Mutating a nanobody against ribonuclease VapC

The target was ribonuclease VapC from Glycomyces: MIVLDTNVISEISNPNGNERVYTWFGYLSKRKTAVTAVTVGEAWEGIVRLDEGARRKRLTDDFEGMLQEFFSGRVLPYDHAAAQHYAIISVKRSAAGLPIDKPDAQIAAICAARGFTLATRNIKDFIGTGIELINPWE

The starting nanobody, numbered sequentially along its chain, was: QVQLVESGGGLVQPGGRLRLSCAASGFTFYIYSMQWYRQSPGTERELVAAIRISDGSTDYGDSVKGRFTISRDNAKTTVYLEMNSLKPEDTATYYCSALVLFAEYWGRGTQVTVSS

Computed backbone of the complex, before any changes:
Amino acid sequence: MIVLDTNVISEISNPNGNERVYTWFGYLSKRKTAVTAVTVGEAWEGIVRLDEGARRKRLTDDFEGMLQEFFSGRVLPYDHAAAQHYAIISVKRSAAGLPIDKPDAQIAAICAARGFTLATRNIKDFIGTGIELINPWE
Amino acid sequence: QVQLVESGGGLVQPGGRLRLSCAASGFTFYIYSMQWYRQSPGTERELVAAIRISDGSTDYGDSVKGRFTISRDNAKTTVYLEMNSLKPEDTATYYCSALVLFAEYWGRGTQVTVSS
Repeated sequence: MIVLDTNVISEISNPNGNERVYTWFGYLSKRKTAVTAVTVGEAWEGIVRLDEGARRKRLTDDFEGMLQEFFSGRVLPYDHAAAQHYAIISVKRSAAGLPIDKPDAQIAAICAARGFTLATRNIKDFIGTGIELINPWE
Repeated sequence: QVQLVESGGGLVQPGGRLRLSCAASGFTFYIYSMQWYRQSPGTERELVAAIRISDGSTDYGDSVKGRFTISRDNAKTTVYLEMNSLKPEDTATYYCSALVLFAEYWGRGTQVTVSS
């Protein structure tokens, strides 16, 4: 299972996006990809910031439909097991003098709790978290 | 590269008709939905019509219901807006958009002018 970080999703969705990332994603089975609830929350935040109206309602309905169609059962929760991994990751990174941002630590913790690989451009932000990393740009 | 290219805009008399097209290219994965928005100077973009690509379900802005029809081609790469009974208040730049994963893509727009 490969968990897609926000920057991978943004690149895939960018009209000027990197062709190597597109090709890499094109080889993936839909059923072998997942996203975290942290990433999904960032996407919802963007929709909720829109004024109430027809556009916000449309994006809300479409985003819900898209999650169900593409990621049914593969929107990974920040649950109790992830919270335990978060604490370990956060303390180890802080002790090493390389503090990790809370959202990134939560994403890493979700991956660690499940033994899943994270696809991200920002490999250095996740070094020492104990999870497997793929950089689709390389 | 991913592109949305609108075409079919122009000048038309009140009561006339136009057909807009939006061709999507360069998408390596699923487009969930495509939409038409319009904007006049000094106003916000207004939803005109939307279509879900997988099942063809549609939605319309209140001001165009019964006059405009959104549809898609068999290859699901082009959407159309059939505009009938055009009114001067339909004058605007019409923008195509596509929802892909967590991002919304936009075309450059095409001008529709309804005038005598």

Every structure and binding outcome described here comes from computational prediction rather than measurement.

The first step was Y32R, in the binder's CDR1, where the tyrosine lay against D62, G65 and M66 on a target helix. The mutation was a predicted setback for binding. The variant could not be placed reliably on the target, perhaps because a flexible, charged arginine covers that surface less well than a flat ring.

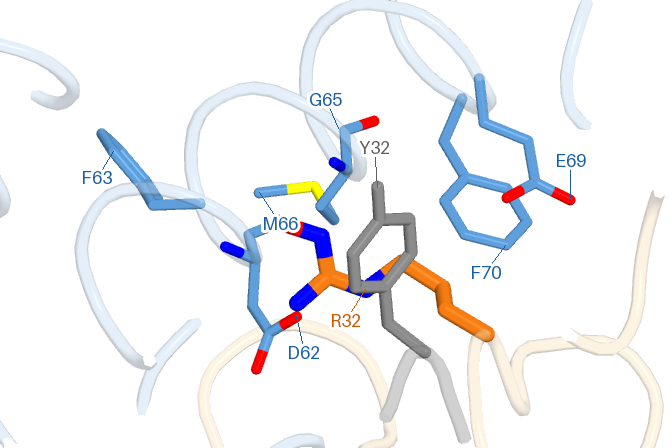
Y32R near target D62, G65, M66 and E69, with the old side chain in gray, the new one in orange and target residues in blue. In every panel, a dashed line is a polar contact in that particular model; only those that persist from model to model count as bonds in the text.

Next came R52I in CDR2, at an arginine that only grazed target R58. The modelled interaction lost strength against the parent sequence. No dependable pose emerged, and so slight an original contact does not explain the loss.

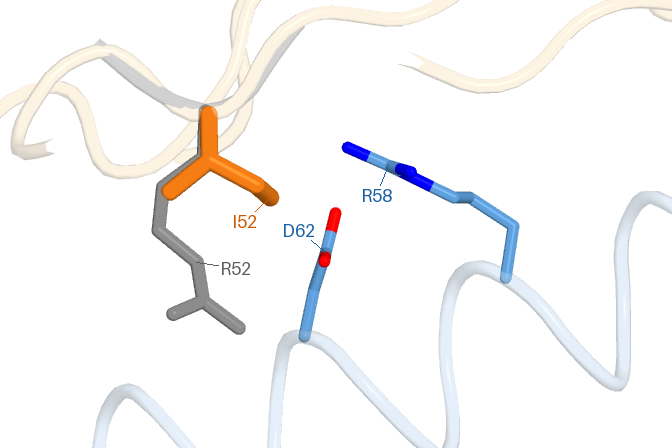
R52I overlaid on the parent's pose, with target R58 and D62.

V100G removed a CDR3 side chain that lightly brushed target S13 and M66. It left the predicted hold on the target looser. The binding position became uncertain, possibly because glycine made the loop too flexible.

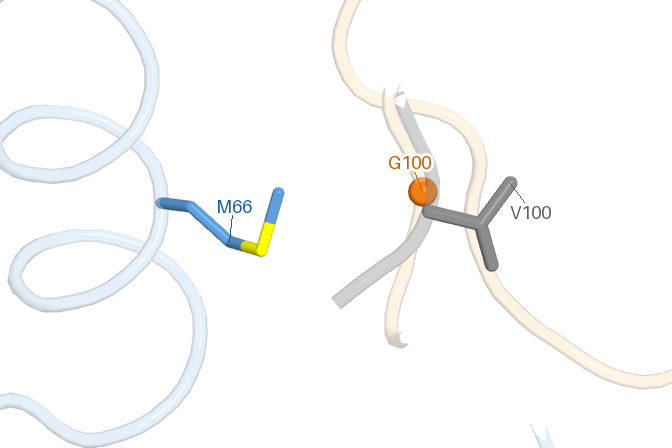
V100G overlaid on the parent's pose, with target M66.

S33T altered a CDR1 serine that hydrogen-bonded to target D62. The computed verdict was unfavorable. Threonine keeps the hydroxyl, but the variant found no convincing pose, so branching close to the backbone may fit poorly here.

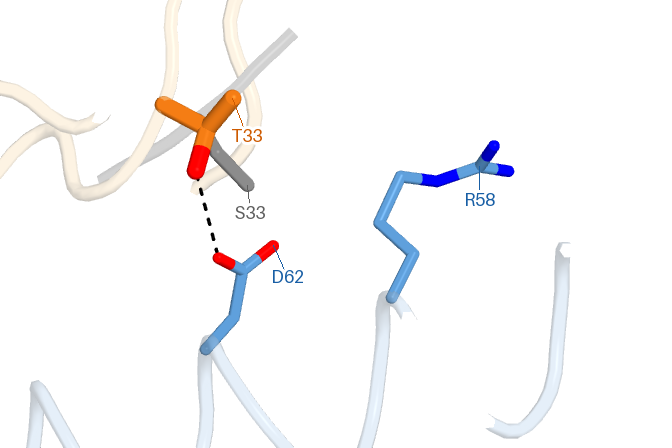
S33T beside target R58 and D62.

L99F enlarged a CDR3 leucine that rested on target D62 and M66. Per the model, it probably boosted affinity by a large margin. The phenylalanine kept those contacts and also reached target L59 and F63, apparently filling a largely hydrophobic patch more completely. Elsewhere, binder D59 gained a salt bridge to target R58, and binder E44 no longer sat near the like-charged target D51. This variant became the parent sequence.

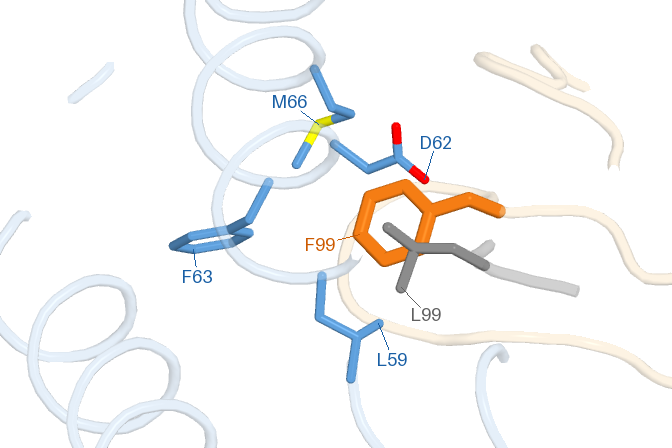
L99F among target L59, D62, F63 and M66.

S33R returned to the binder serine bonded to target D62. Benchmarked against the new parent, it ranked lower for predicted binding. The arginine did form a salt bridge with D62, but binder D59 lost its bridge to target R58, and binder Y30 its hydrogen bond to target E69. Accommodating the long side chain may have cost more than the new charge pair returned.

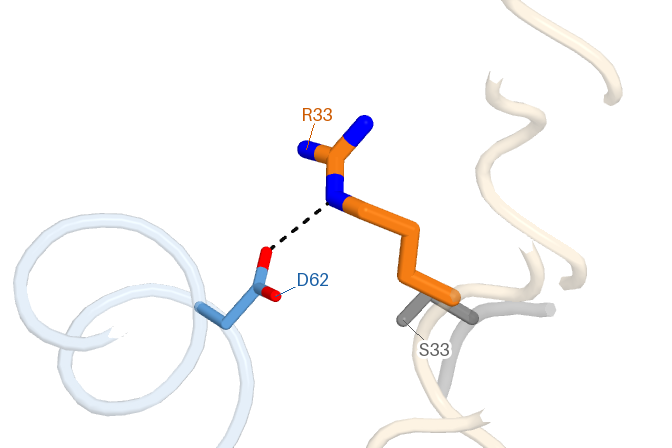
S33R beside target D62.

Y32G/Y105D replaced two binder tyrosines at once. Y32 covered target D62, G65, M66 and E69, while Y105 in CDR3 lay on target S13 and P15 and hydrogen-bonded to the backbone of I12. The pair was a major predicted setback, with no trustworthy pose. Losing both rings plausibly removed much of the packing, though the blame cannot be divided between them.

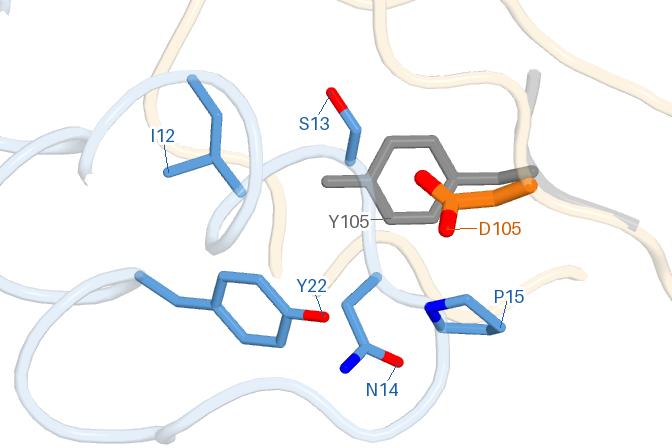
Y105D overlaid on the parent's pose, with target I12, S13, N14, P15 and Y22.

E104D shortened a CDR3 glutamate that formed a salt bridge with target R55 and leaned on L59. The modelled interaction gained strength over the parent sequence. Aspartate kept both contacts, while binder W106 and Y37 picked up packing on target R55 and A54, respectively. The shorter acid may have let these surfaces settle closer together, and it was carried forward.

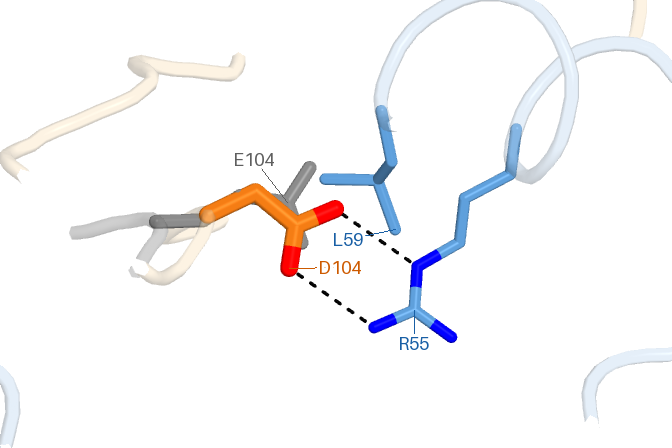
E104D with target R55 and L59.

F27H/S33N changed two CDR1 residues, a phenylalanine against target F25 and the serine bonded to target D62. It left the predicted hold about as it was. The histidine lay on target Y22 instead and the asparagine retained the bond to D62, so both seemed workable substitutes, at least together. The parent was kept.

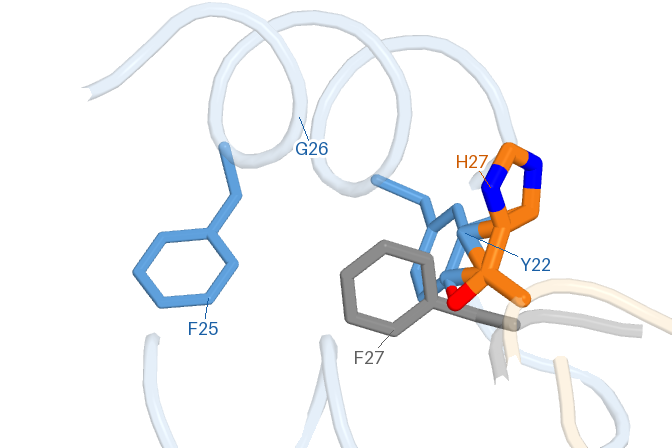
F27H near target Y22, F25 and G26.

F29G stripped the ring from a CDR1 residue that made only glancing contact with target K30. The computed verdict was neutral. The glycine backbone hydrogen-bonded to K30, and the ring had apparently been contributing little. The mutation was not adopted.

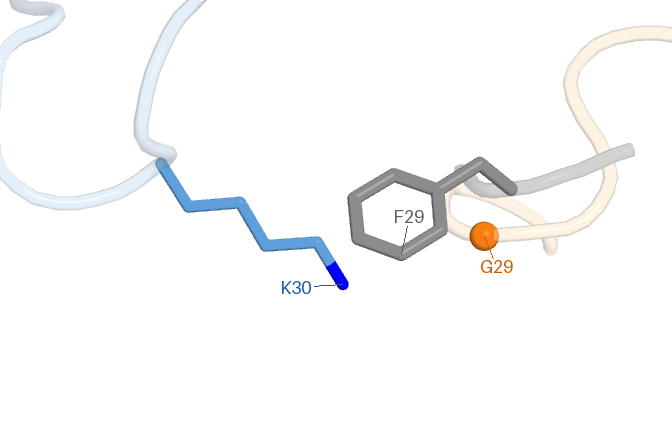
F29G beside target K30.

F99E put an acid in place of the binder ring seated on target L59, D62, F63 and M66. Per the model, it probably lowered affinity sharply. There was no reliable pose, consistent with the cost of burying a negative charge among hydrophobic residues and next to an aspartate.

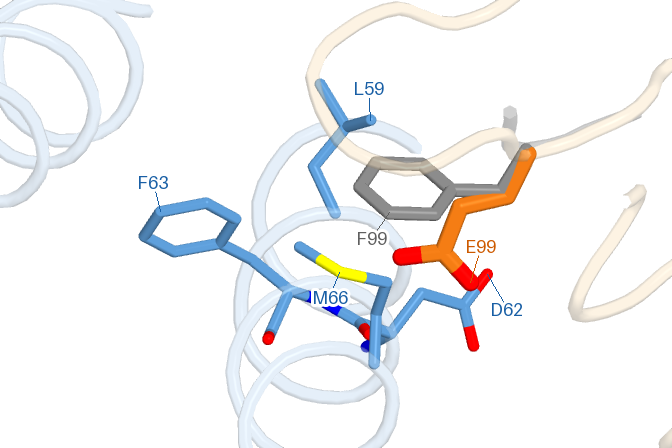
F99E overlaid on the parent's pose, with target L59, D62, F63 and M66.

Y32R was then tried in the current parent, whose tyrosine spanned target D62, G65, M66 and E69. The variant ranked far lower for predicted binding and again could not be placed with confidence. Despite the nearby target acids, this site seems to need a ring's packing more than a positive charge.

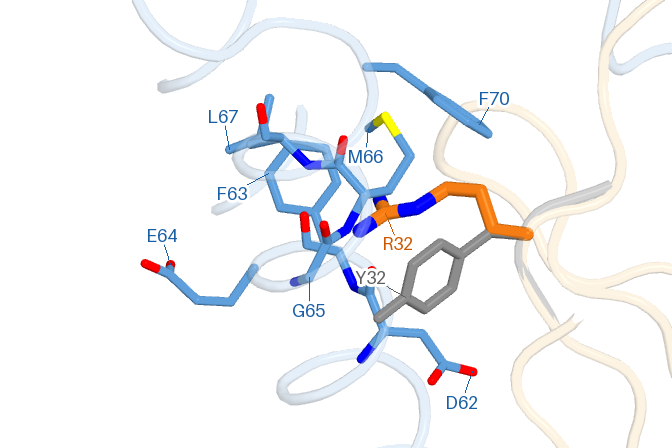
Y32R overlaid on the parent's pose, with target residues including D62, G65, M66 and F70.

F27Y/A50Y introduced two tyrosines, one for the CDR1 phenylalanine on target F25 and one for a CDR2 alanine that scarcely reached target R58. Together they were a predicted improvement. Y27 lay on target Y22 and hydrogen-bonded to E19 and T23, while Y50 packed against target R58 and D62 and hydrogen-bonded to the latter. Target R58 also traded its salt bridge with binder D59 for one with binder D104, and gained a hydrogen bond from binder Y37. Either tyrosine could have helped, and both entered the parent sequence.

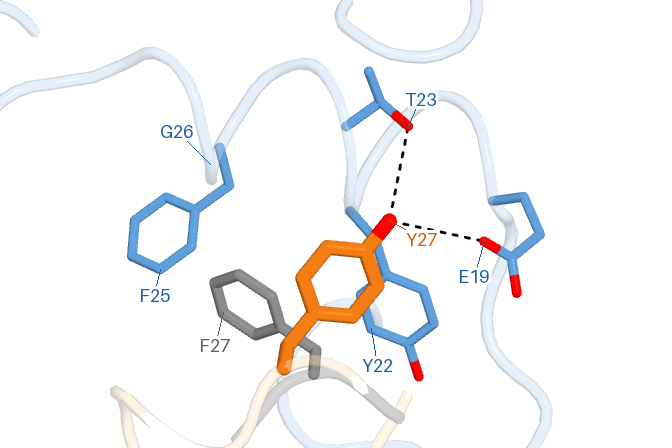
F27Y with target E19, Y22, T23, F25 and G26.

Y27M replaced the new binder tyrosine that touched target E19, Y22 and T23. The modelled interaction lost strength against the parent. Methionine contacted target I12 and Y22 but offered neither the hydrogen bonds nor an aromatic face, and either absence could have mattered.

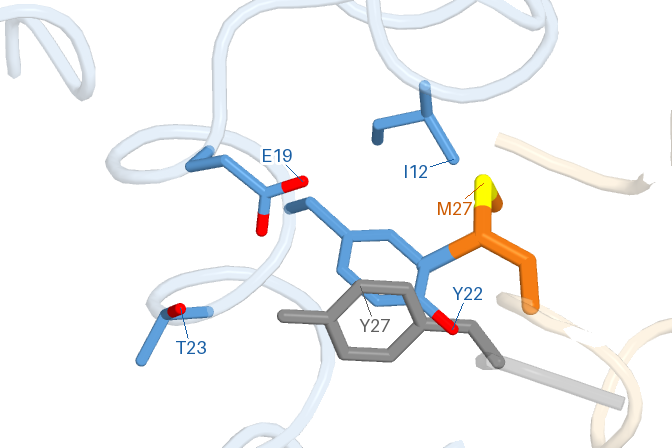
Y27M among target I12, E19, Y22 and T23.

F29G was revisited with the binder phenylalanine now just skimming target F70. The predicted hold stayed about the same, and the parent remained in place. The glycine backbone again bonded to target K30, while binder Y105 lost contact with target N14. The ring still looked dispensable.

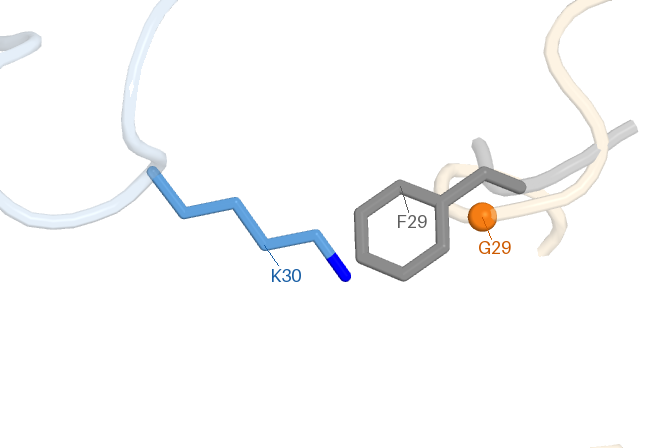
F29G in this parent, beside target K30.

F99Q tested an uncharged polar side chain in place of the binder ring on target L59, D62, F63 and M66. The computed verdict was strongly unfavorable. Glutamine kept only the D62 contact, and target R58 lost its bonds to binder Y37 and D104. Taken with the leucine and glutamate versions, this suggests that the position needs hydrophobic bulk, and that avoiding a charge is not enough.

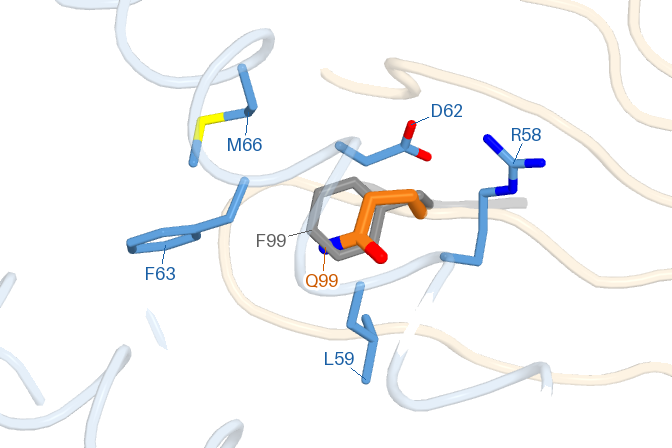
F99Q with target R58, L59, D62, F63 and M66.

Y27F/F29G removed the binder hydroxyl bonded to target E19 and T23, along with the ring skimming target F70. Per the model, it probably did not alter affinity much, and it was not carried forward. F27 packed on target I12, Y22, F25 and G26, and G29 bonded to target K30 through its backbone. Since F29G alone had been neutral, the ring at 27 seems to matter more than its hydroxyl. That hints that A50Y supplied much of the earlier joint gain, although it was never tested alone.

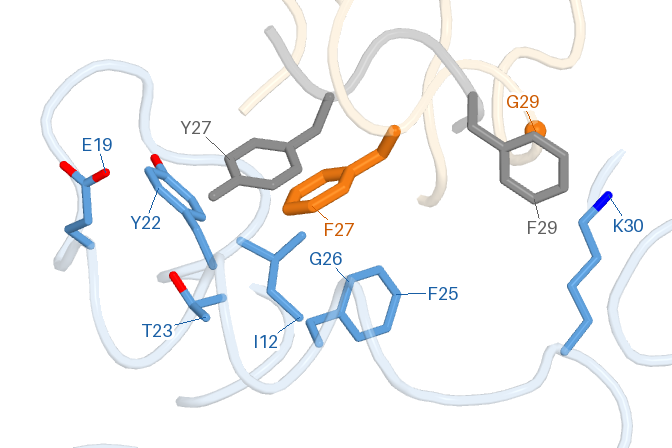
Y27F/F29G with target I12, E19, Y22, T23, F25, G26 and K30.

The best design overall carried F27Y/A50Y/L99F/E104D. It had a confidently modelled interface and ranked far above the starting nanobody for predicted binding.

Its sequence was: QVQLVESGGGLVQPGGRLRLSCAASGYTFYIYSMQWYRQSPGTERELVAYIRISDGSTDYGDSVKGRFTISRDNAKTTVYLEMNSLKPEDTATYYCSAFVLFADYWGRGTQVTVSS

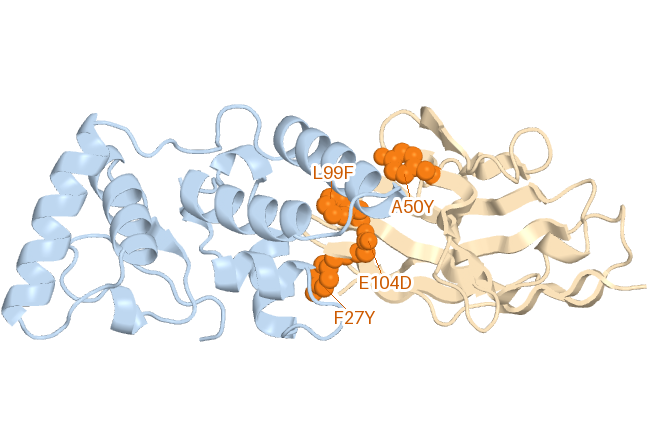
The final complex, with the target in pale blue, the binder in pale orange and the side chains that differ from the start as orange spheres.

For this target, the predictions favor a large hydrophobic ring at binder position 99, covering target L59, F63 and M66, with a tyrosine at 32 against the same helix. They favor an aromatic residue at binder position 27 near target Y22, a short acid at 104 near target R55 and R58, and probably a tyrosine at 50 across target R58 and D62. Binder position 33 suits an unbranched connection to the backbone and a compact hydrogen-bonding group for target D62, as in serine or perhaps asparagine. Binder L101, F102 and Y105 also carried the modelled interface, around target I9, I12, S13 and F25, though none was mutated alone. The ring at binder position 29 appears optional.

The predictions argue against polar or charged side chains at binder position 99, methionine at 27, threonine at 33, and arginine at 32 or 33, however inviting the target's acids look. They also favor keeping binder R52 and V100, whose replacement lowered predicted binding even though both made only light contact.